A patch of exposed leucines and isoleucines bordered by acidic side chains poses a double problem: a binder has to cover the greasy surface without stranding the nearby charges and backbone groups away from water. The site here belongs to a histidine kinase from Methanobacteriales, possibly a single domain of it, and the binder is a nanobody. All structures and binding outcomes are computed predictions, not measurements.

Target sequence: MLVKEIMNKNIYSIDSSQTIHEALHEMYNHGVERLFIFDKKENPIGVISYKDILLLVGSDETMLDINIVKVSDIMTENVNTIDANDSIQDASNLMLRAEISGLLVTEHEKNVGVITKTDICRIVSISTIIPK

Starting nanobody: QVQLVESGGGLVQVGGSLRLSCVVSGSVTGILLEGWYRQAPGKRREMVADILRGGRANYAGSVKGRFTISRDNAKKTSYLQMNNVKPEDTGVYYCRLIASGPYWGQGTQVTVSS

Predicted starting complex, target first:
């Protein structure tokens, strides 16, 4: 089973100059756990997740203001990608090795979707035969 | 395992300088924040300085202009340069790391003598 067969084609993004409060709003409004950051040429330059924000503001000893801290202050600049024609096993293994829950999907040097651990779990849950 | 190893603490005279180091050992990914906290006897632990993944540094008002946080990503090391130290800077200094969760060092004593 190929990544492109189960991926979400909607890629949600945010500008790196926006606040992490605005990032949380975008995640909440779209029901997603991460946003991608792209340059003007649509190259992926970052990713930010609600877990990143939770880890920063959830500590009793951290006094960060989510209305001041920018996406660029905390985004991960190493964006993990997978090819749309790769297997869902390859995507699963990459997410496990990198300890991340979602990947940007590319095809022919274009961003074409997102695949998540939830997408993989959905396929397993509706399958009559569990994939090897 | 991830471990934070602090060094550079000790006795320093008022107006003097001291440099603290914190080396991250082990494999860690996704570092969001590296920082320094301190605790004086009978007081709560307080933030001194931190630096976010993107390079933005933040300082407590009591140390701004006197202390500088920096990092060397190649050495997995953060530094706290303490200049013009005052008696109120006395305390145990803790290195902190936020990644997949929070990590703390064991602390290093800084004592400012008059």

Numbering runs sequentially along each chain, without an antibody scheme. At the start, binder L32, L33 and I98 together cover target L55 and L56, while the CDR2 loop lies along target D73 to T76. Each trial mutates the parent sequence, meaning the best nanobody so far.

Trial 1 changes A to V at position 99, and the predicted effect on binding is strongly detrimental. This CDR3 alanine only grazes target L55, yet with valine the nanobody has no reliable placement. So slight a contact does not explain the loss.

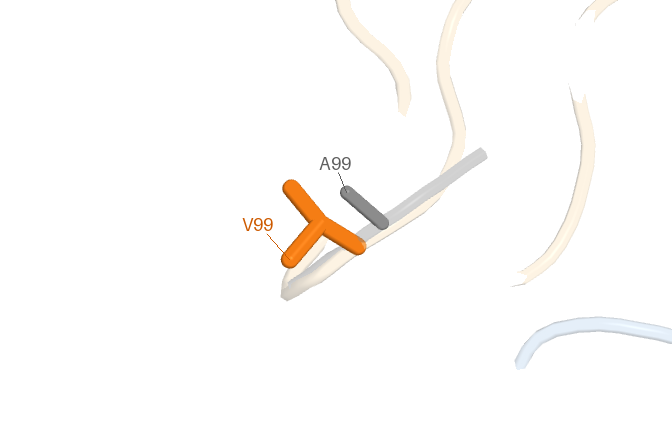
A to V at position 99, with the old side chain gray and the new orange; target residues, blue in close-ups, are too distant to appear. Each close-up shows one of several predicted models, with close polar atoms joined by dashes; the description keeps to bonds found in a majority of the models.

In trial 2, the variant with G to N at position 30 and G to E at position 101 shows better predicted binding. In CDR1, N30 hydrogen-bonds to target D52 and T76, where glycine has no lasting contact. Position 101 skims target L55 either way. Neither mutation is isolated, and both enter the parent sequence.

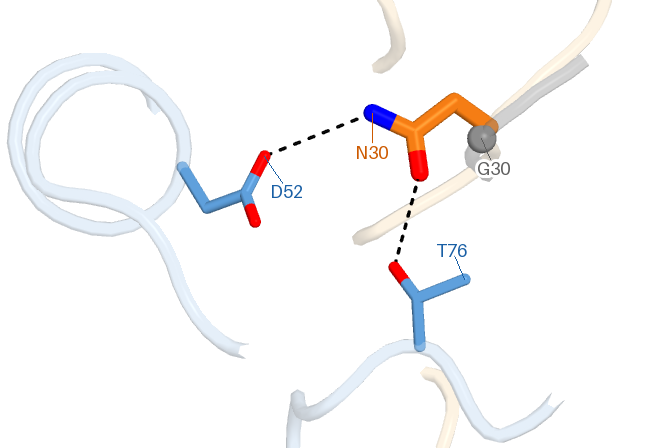
G to N at position 30, with target D52 and T76.

When trial 3 changes R to F at position 56 and R to A at position 96, predicted binding gets much worse. In the parent, R56 forms a salt bridge with target D73, and R96 hydrogen-bonds to target S59. Neither replacement can make such bonds, and no convincing complex emerges.

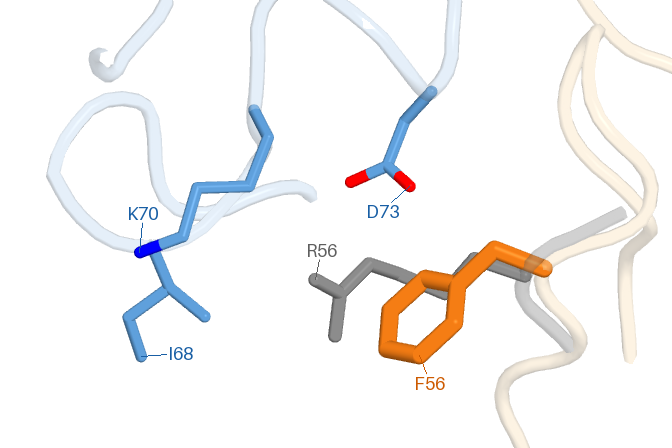
R to F at position 56, overlaid on the parent's pose, with target I68, K70 and D73.

In trial 4, the predicted effect of T to S at position 29 with N to G at position 30 is roughly neutral, so the parent stays. A faint touch on target E99 disappears, as do the hydrogen bonds to target D52 and T76, suggesting that those bonds contribute little.

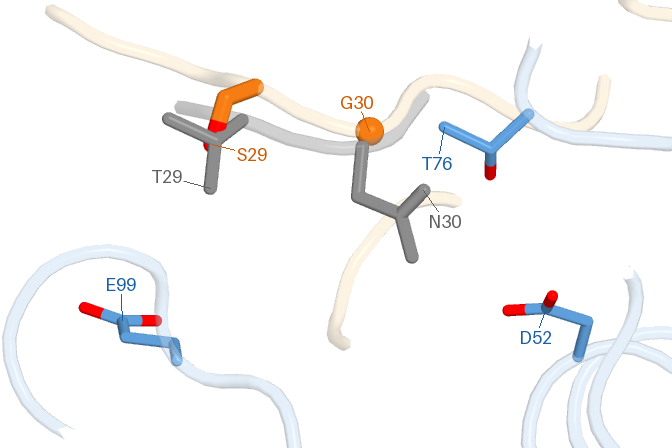
T to S at position 29 and N to G at position 30, with target D52, T76 and E99.

Trial 5's variant, L to R at position 52 with S to M at position 100, shows far poorer predicted binding. Binder L52 nestles among target L64, V69, D73 and I74, whereas S100 merely brushes target K51 and L55. The variant has no dependable pose, plausibly because it puts a charge in a largely nonpolar pocket.

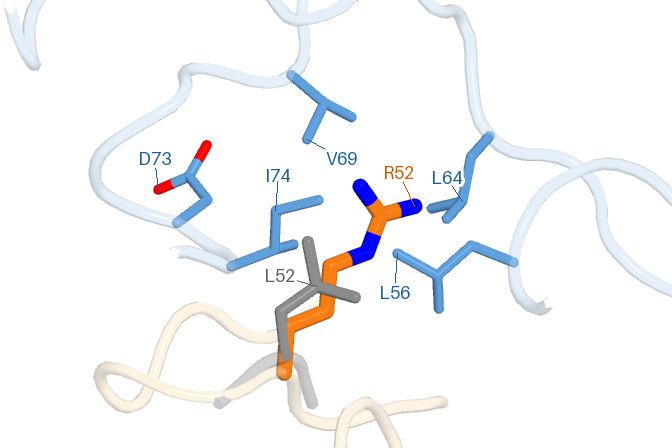
L to R at position 52, overlaid on the parent's pose, with target L56, L64, V69, D73 and I74.

With I to V at position 98 in trial 6, predicted binding stays about where it is. Valine, one carbon smaller, keeps target L55 but gives up L56, a contact that appears dispensable. The parent retains isoleucine.

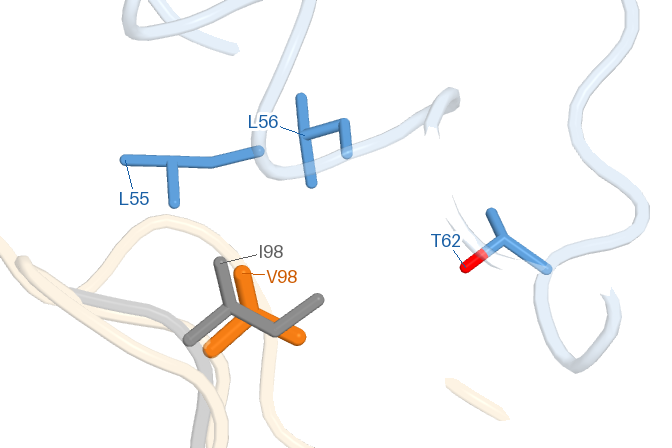
I to V at position 98, with target L55, L56 and T62.

Trial 7 changes N to F at position 58, and the predicted effect is favorable. Asparagine hardly reaches target L64, while the phenyl ring rests against it, probably burying more nonpolar surface. Binder L32 also gains target I74, and R56 a hydrogen bond to the target I68 backbone, although binder Y37 and R53 give up some contact. F58 joins the parent sequence.

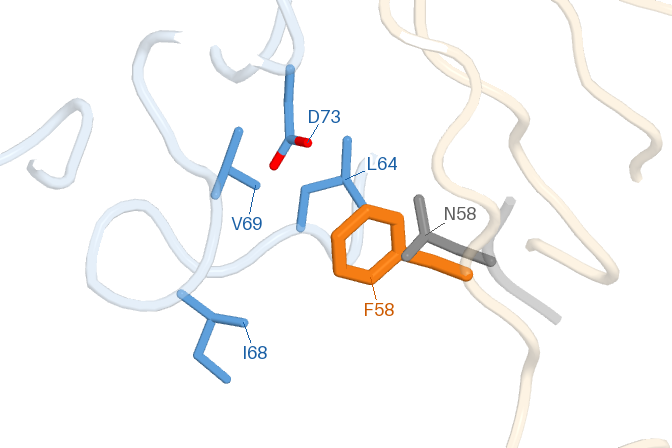
N to F at position 58, with target L64, I68, V69 and D73.

In trial 8, the variant with R to Y at position 53 and F to Y at position 58 shows far poorer predicted binding. Binder R53 lies against target I74 and hydrogen-bonds to its backbone and to target T76; tyrosine only skims that region. Since Y58 still covers target L64, position 53 is the likelier cause.

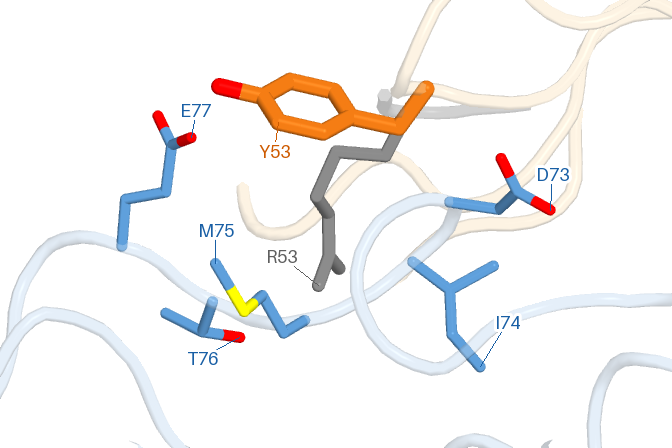
R to Y at position 53, with target D73 through E77.

When trial 9 pairs L to V at position 32 with S to T at position 100, predicted binding gets worse. Leucine spans target D52, L55, L56 and I74, but valine reaches only the latter two. Position 100 remains peripheral, so the shorter reach at 32 probably matters more.

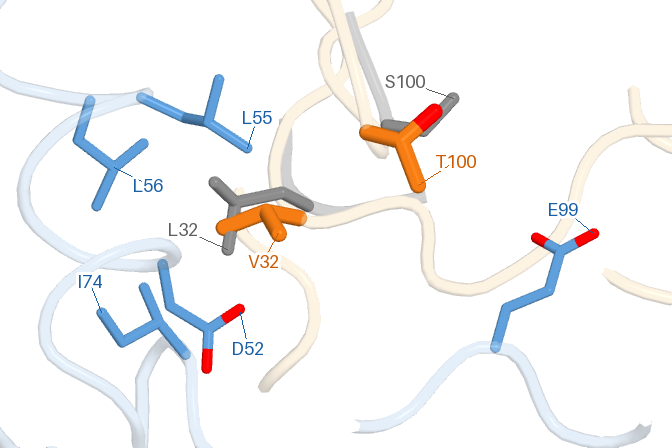
L to V at position 32 and S to T at position 100, with target D52, L55, L56, I74 and E99.

In trial 10, the predicted effect of L to R at position 52 with E to G at position 101 is severely detrimental. Leucine's fit against target V69, D73 and I74 gives way to an uncertain placement. Binder E101 scarcely meets the target, so suspicion again falls on arginine at 52.

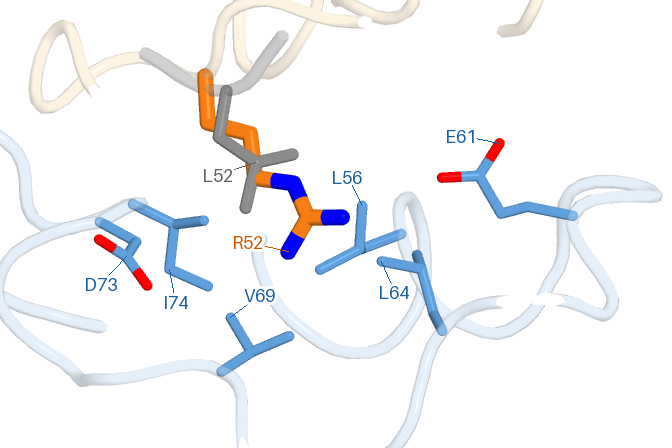
L to R at position 52, with target L56, E61, L64, V69, D73 and I74.

Trial 11's variant, R to Y at position 56 with R to L at position 96, shows much poorer predicted binding. Tyrosine can donate a hydrogen bond but cannot replace the salt bridge to target D73, and leucine offers target S59 no polar partner. No trustworthy pose results.

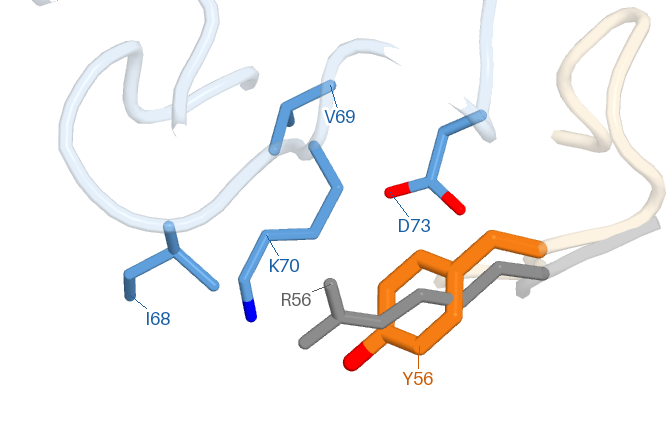
R to Y at position 56, with target I68, V69, K70 and D73.

With R to E at position 56 and R to N at position 96 in trial 12, predicted binding gets far worse. The complex is again poorly defined, although both replacements are polar. Glutamate would face target D73 with a like charge, plausibly turning attraction into repulsion.

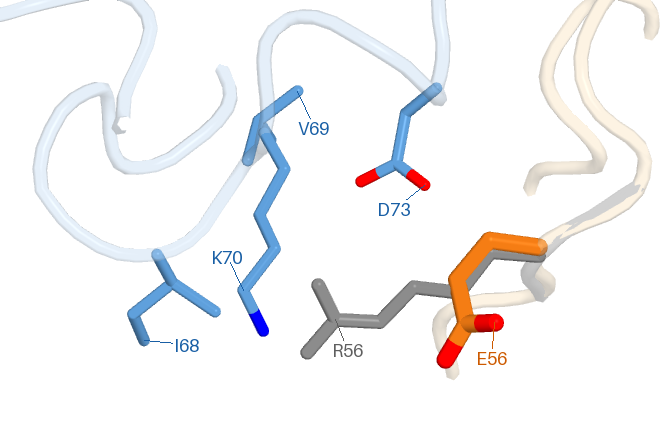
R to E at position 56, with target I68, V69, K70 and D73.

Trial 13 changes A to S at position 99, with an essentially neutral predicted effect. Serine grazes target L55 as alanine does, though binder L32 loses target D52 and binder I98 loses target L55. Set beside the valine result, this suggests that position 99 needs a small residue. The parent is unchanged.

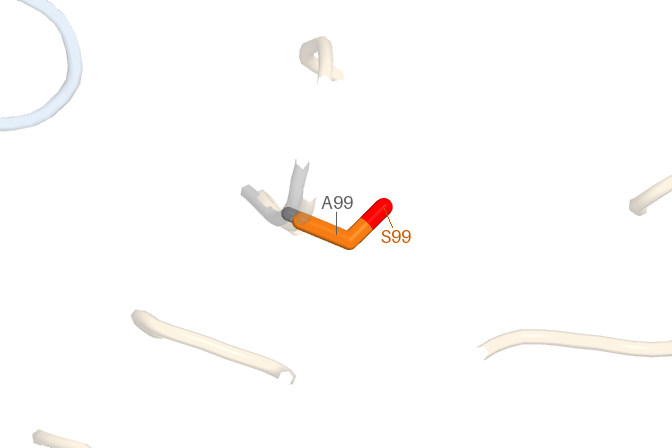
A to S at position 99, with no target residue near enough to draw.

In trial 14, the variant with L to E at position 33 shows about the same predicted binding and is not kept. Glutamate still leans on target L56, perhaps through its methylene groups while the charge stays in water. New contacts elsewhere, including binder R45 with target E61, bring no clear benefit.

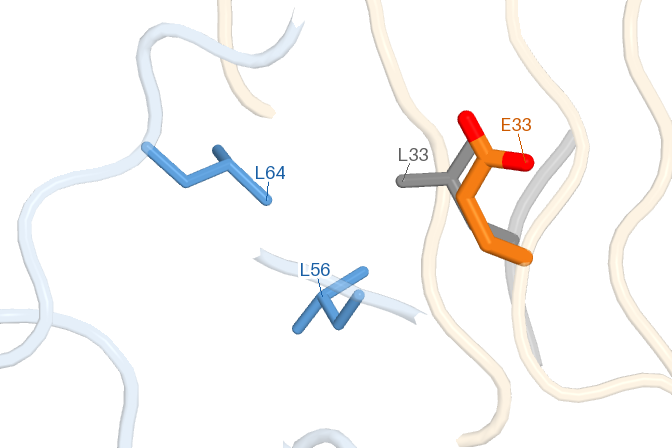
L to E at position 33, with target L56 and L64.

When it comes to L to F at position 52 in trial 15, predicted binding gets worse. The ring adds target L56 and L64 to leucine's contacts, but binder L32 and R53 lose their packing against target I74, and binder F58 shifts from target L64 to I68. The larger residue seems to gain contacts at its neighbors' expense.

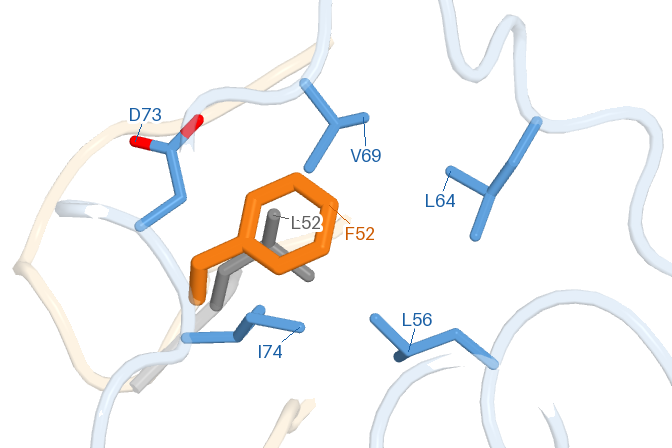
L to F at position 52, with target L56, L64, V69, D73 and I74.

In trial 16, the predicted effect of L to I at position 52 with R to P at position 53 is strongly detrimental. Both parent residues hold target I74, and the variant cannot be placed with confidence. Proline lacks arginine's hydrogen-bond donors and may distort the loop, though isoleucine's different branching could also contribute.

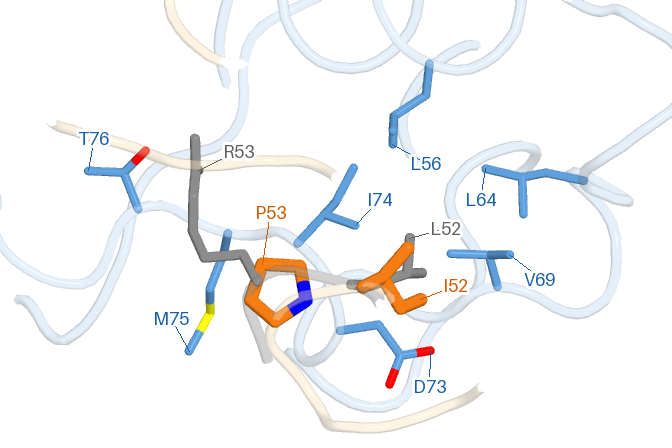
L to I at position 52 and R to P at position 53, with target L56, L64, V69 and D73 through T76.

Trial 17's variant, L to I at position 32 with R to M at position 53, shows far poorer predicted binding. Isoleucine keeps leucine's contacts except target L56. Methionine makes a backbone hydrogen bond to target D73 but loses arginine's hold on target I74 and T76, probably the greater cost.

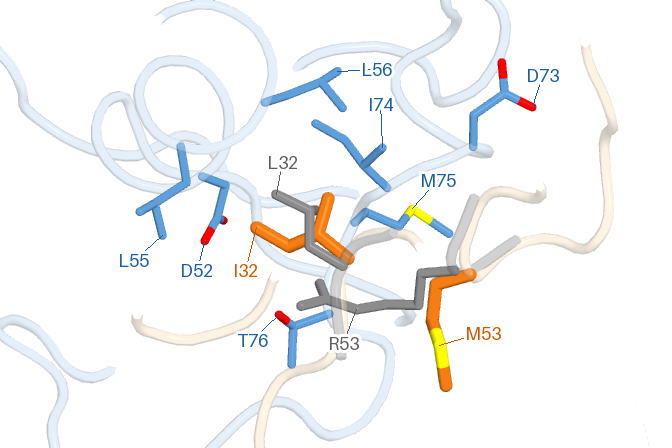
L to I at position 32 and R to M at position 53, with target D52, L55, L56 and D73 through T76.

With R to H at position 96 and A to S at position 99 in trial 18, predicted binding gets better. Histidine trades the hydrogen bond to target S59 for packing against target T62, which binder Y37 now also meets, while binder R45 settles against target E61. Serine still only grazes target L55 and is neutral alone, so histidine probably drives the gain. Both mutations are kept.

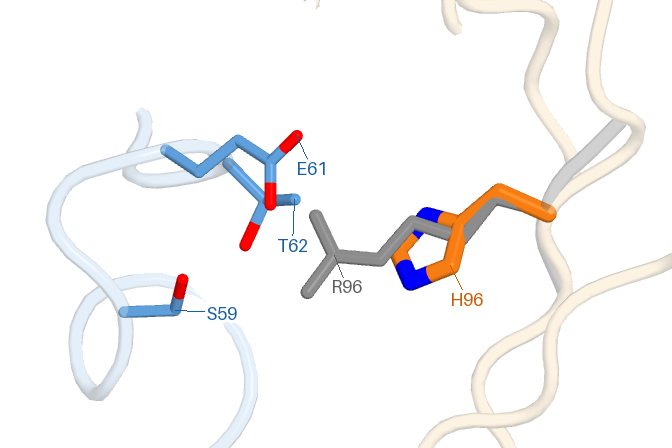
R to H at position 96, with target S59, E61 and T62.

This variant is the best overall, with a confidently modelled interface and far better predicted binding than the start. It carries the new residues N30, F58, H96, S99 and E101.

Final nanobody: QVQLVESGGGLVQVGGSLRLSCVVSGSVTNILLEGWYRQAPGKRREMVADILRGGRAFYAGSVKGRFTISRDNAKKTSYLQMNNVKPEDTGVYYCHLISSEPYWGQGTQVTVSS

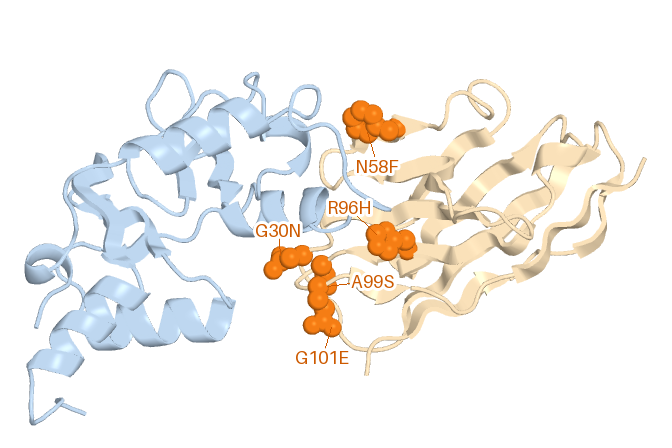
The final complex, with the target pale blue, the binder pale orange and side chains that differ from the start as orange spheres.

Against this target, the predictions favor a fitted nonpolar core with polar anchors around it. Binder leucines at 32 and 52 together cover target L55, L56, L64, V69 and I74. Binder R53 hydrogen-bonds to target T76 and the I74 backbone, and binder R56 pairs with target D73. Neither arginine is mutated alone, but every variant lacking one fares far worse. At the edges, the predictions favor phenylalanine at 58, which ends up against target I68 and V69, and histidine at 96 against target T62.

Binder positions 30, 33 and 98 appear more forgiving. The changes to avoid are charge or aromatic bulk at 52, loss of arginine at 53 or 56, valine at 99, and probably a shorter side chain at 32.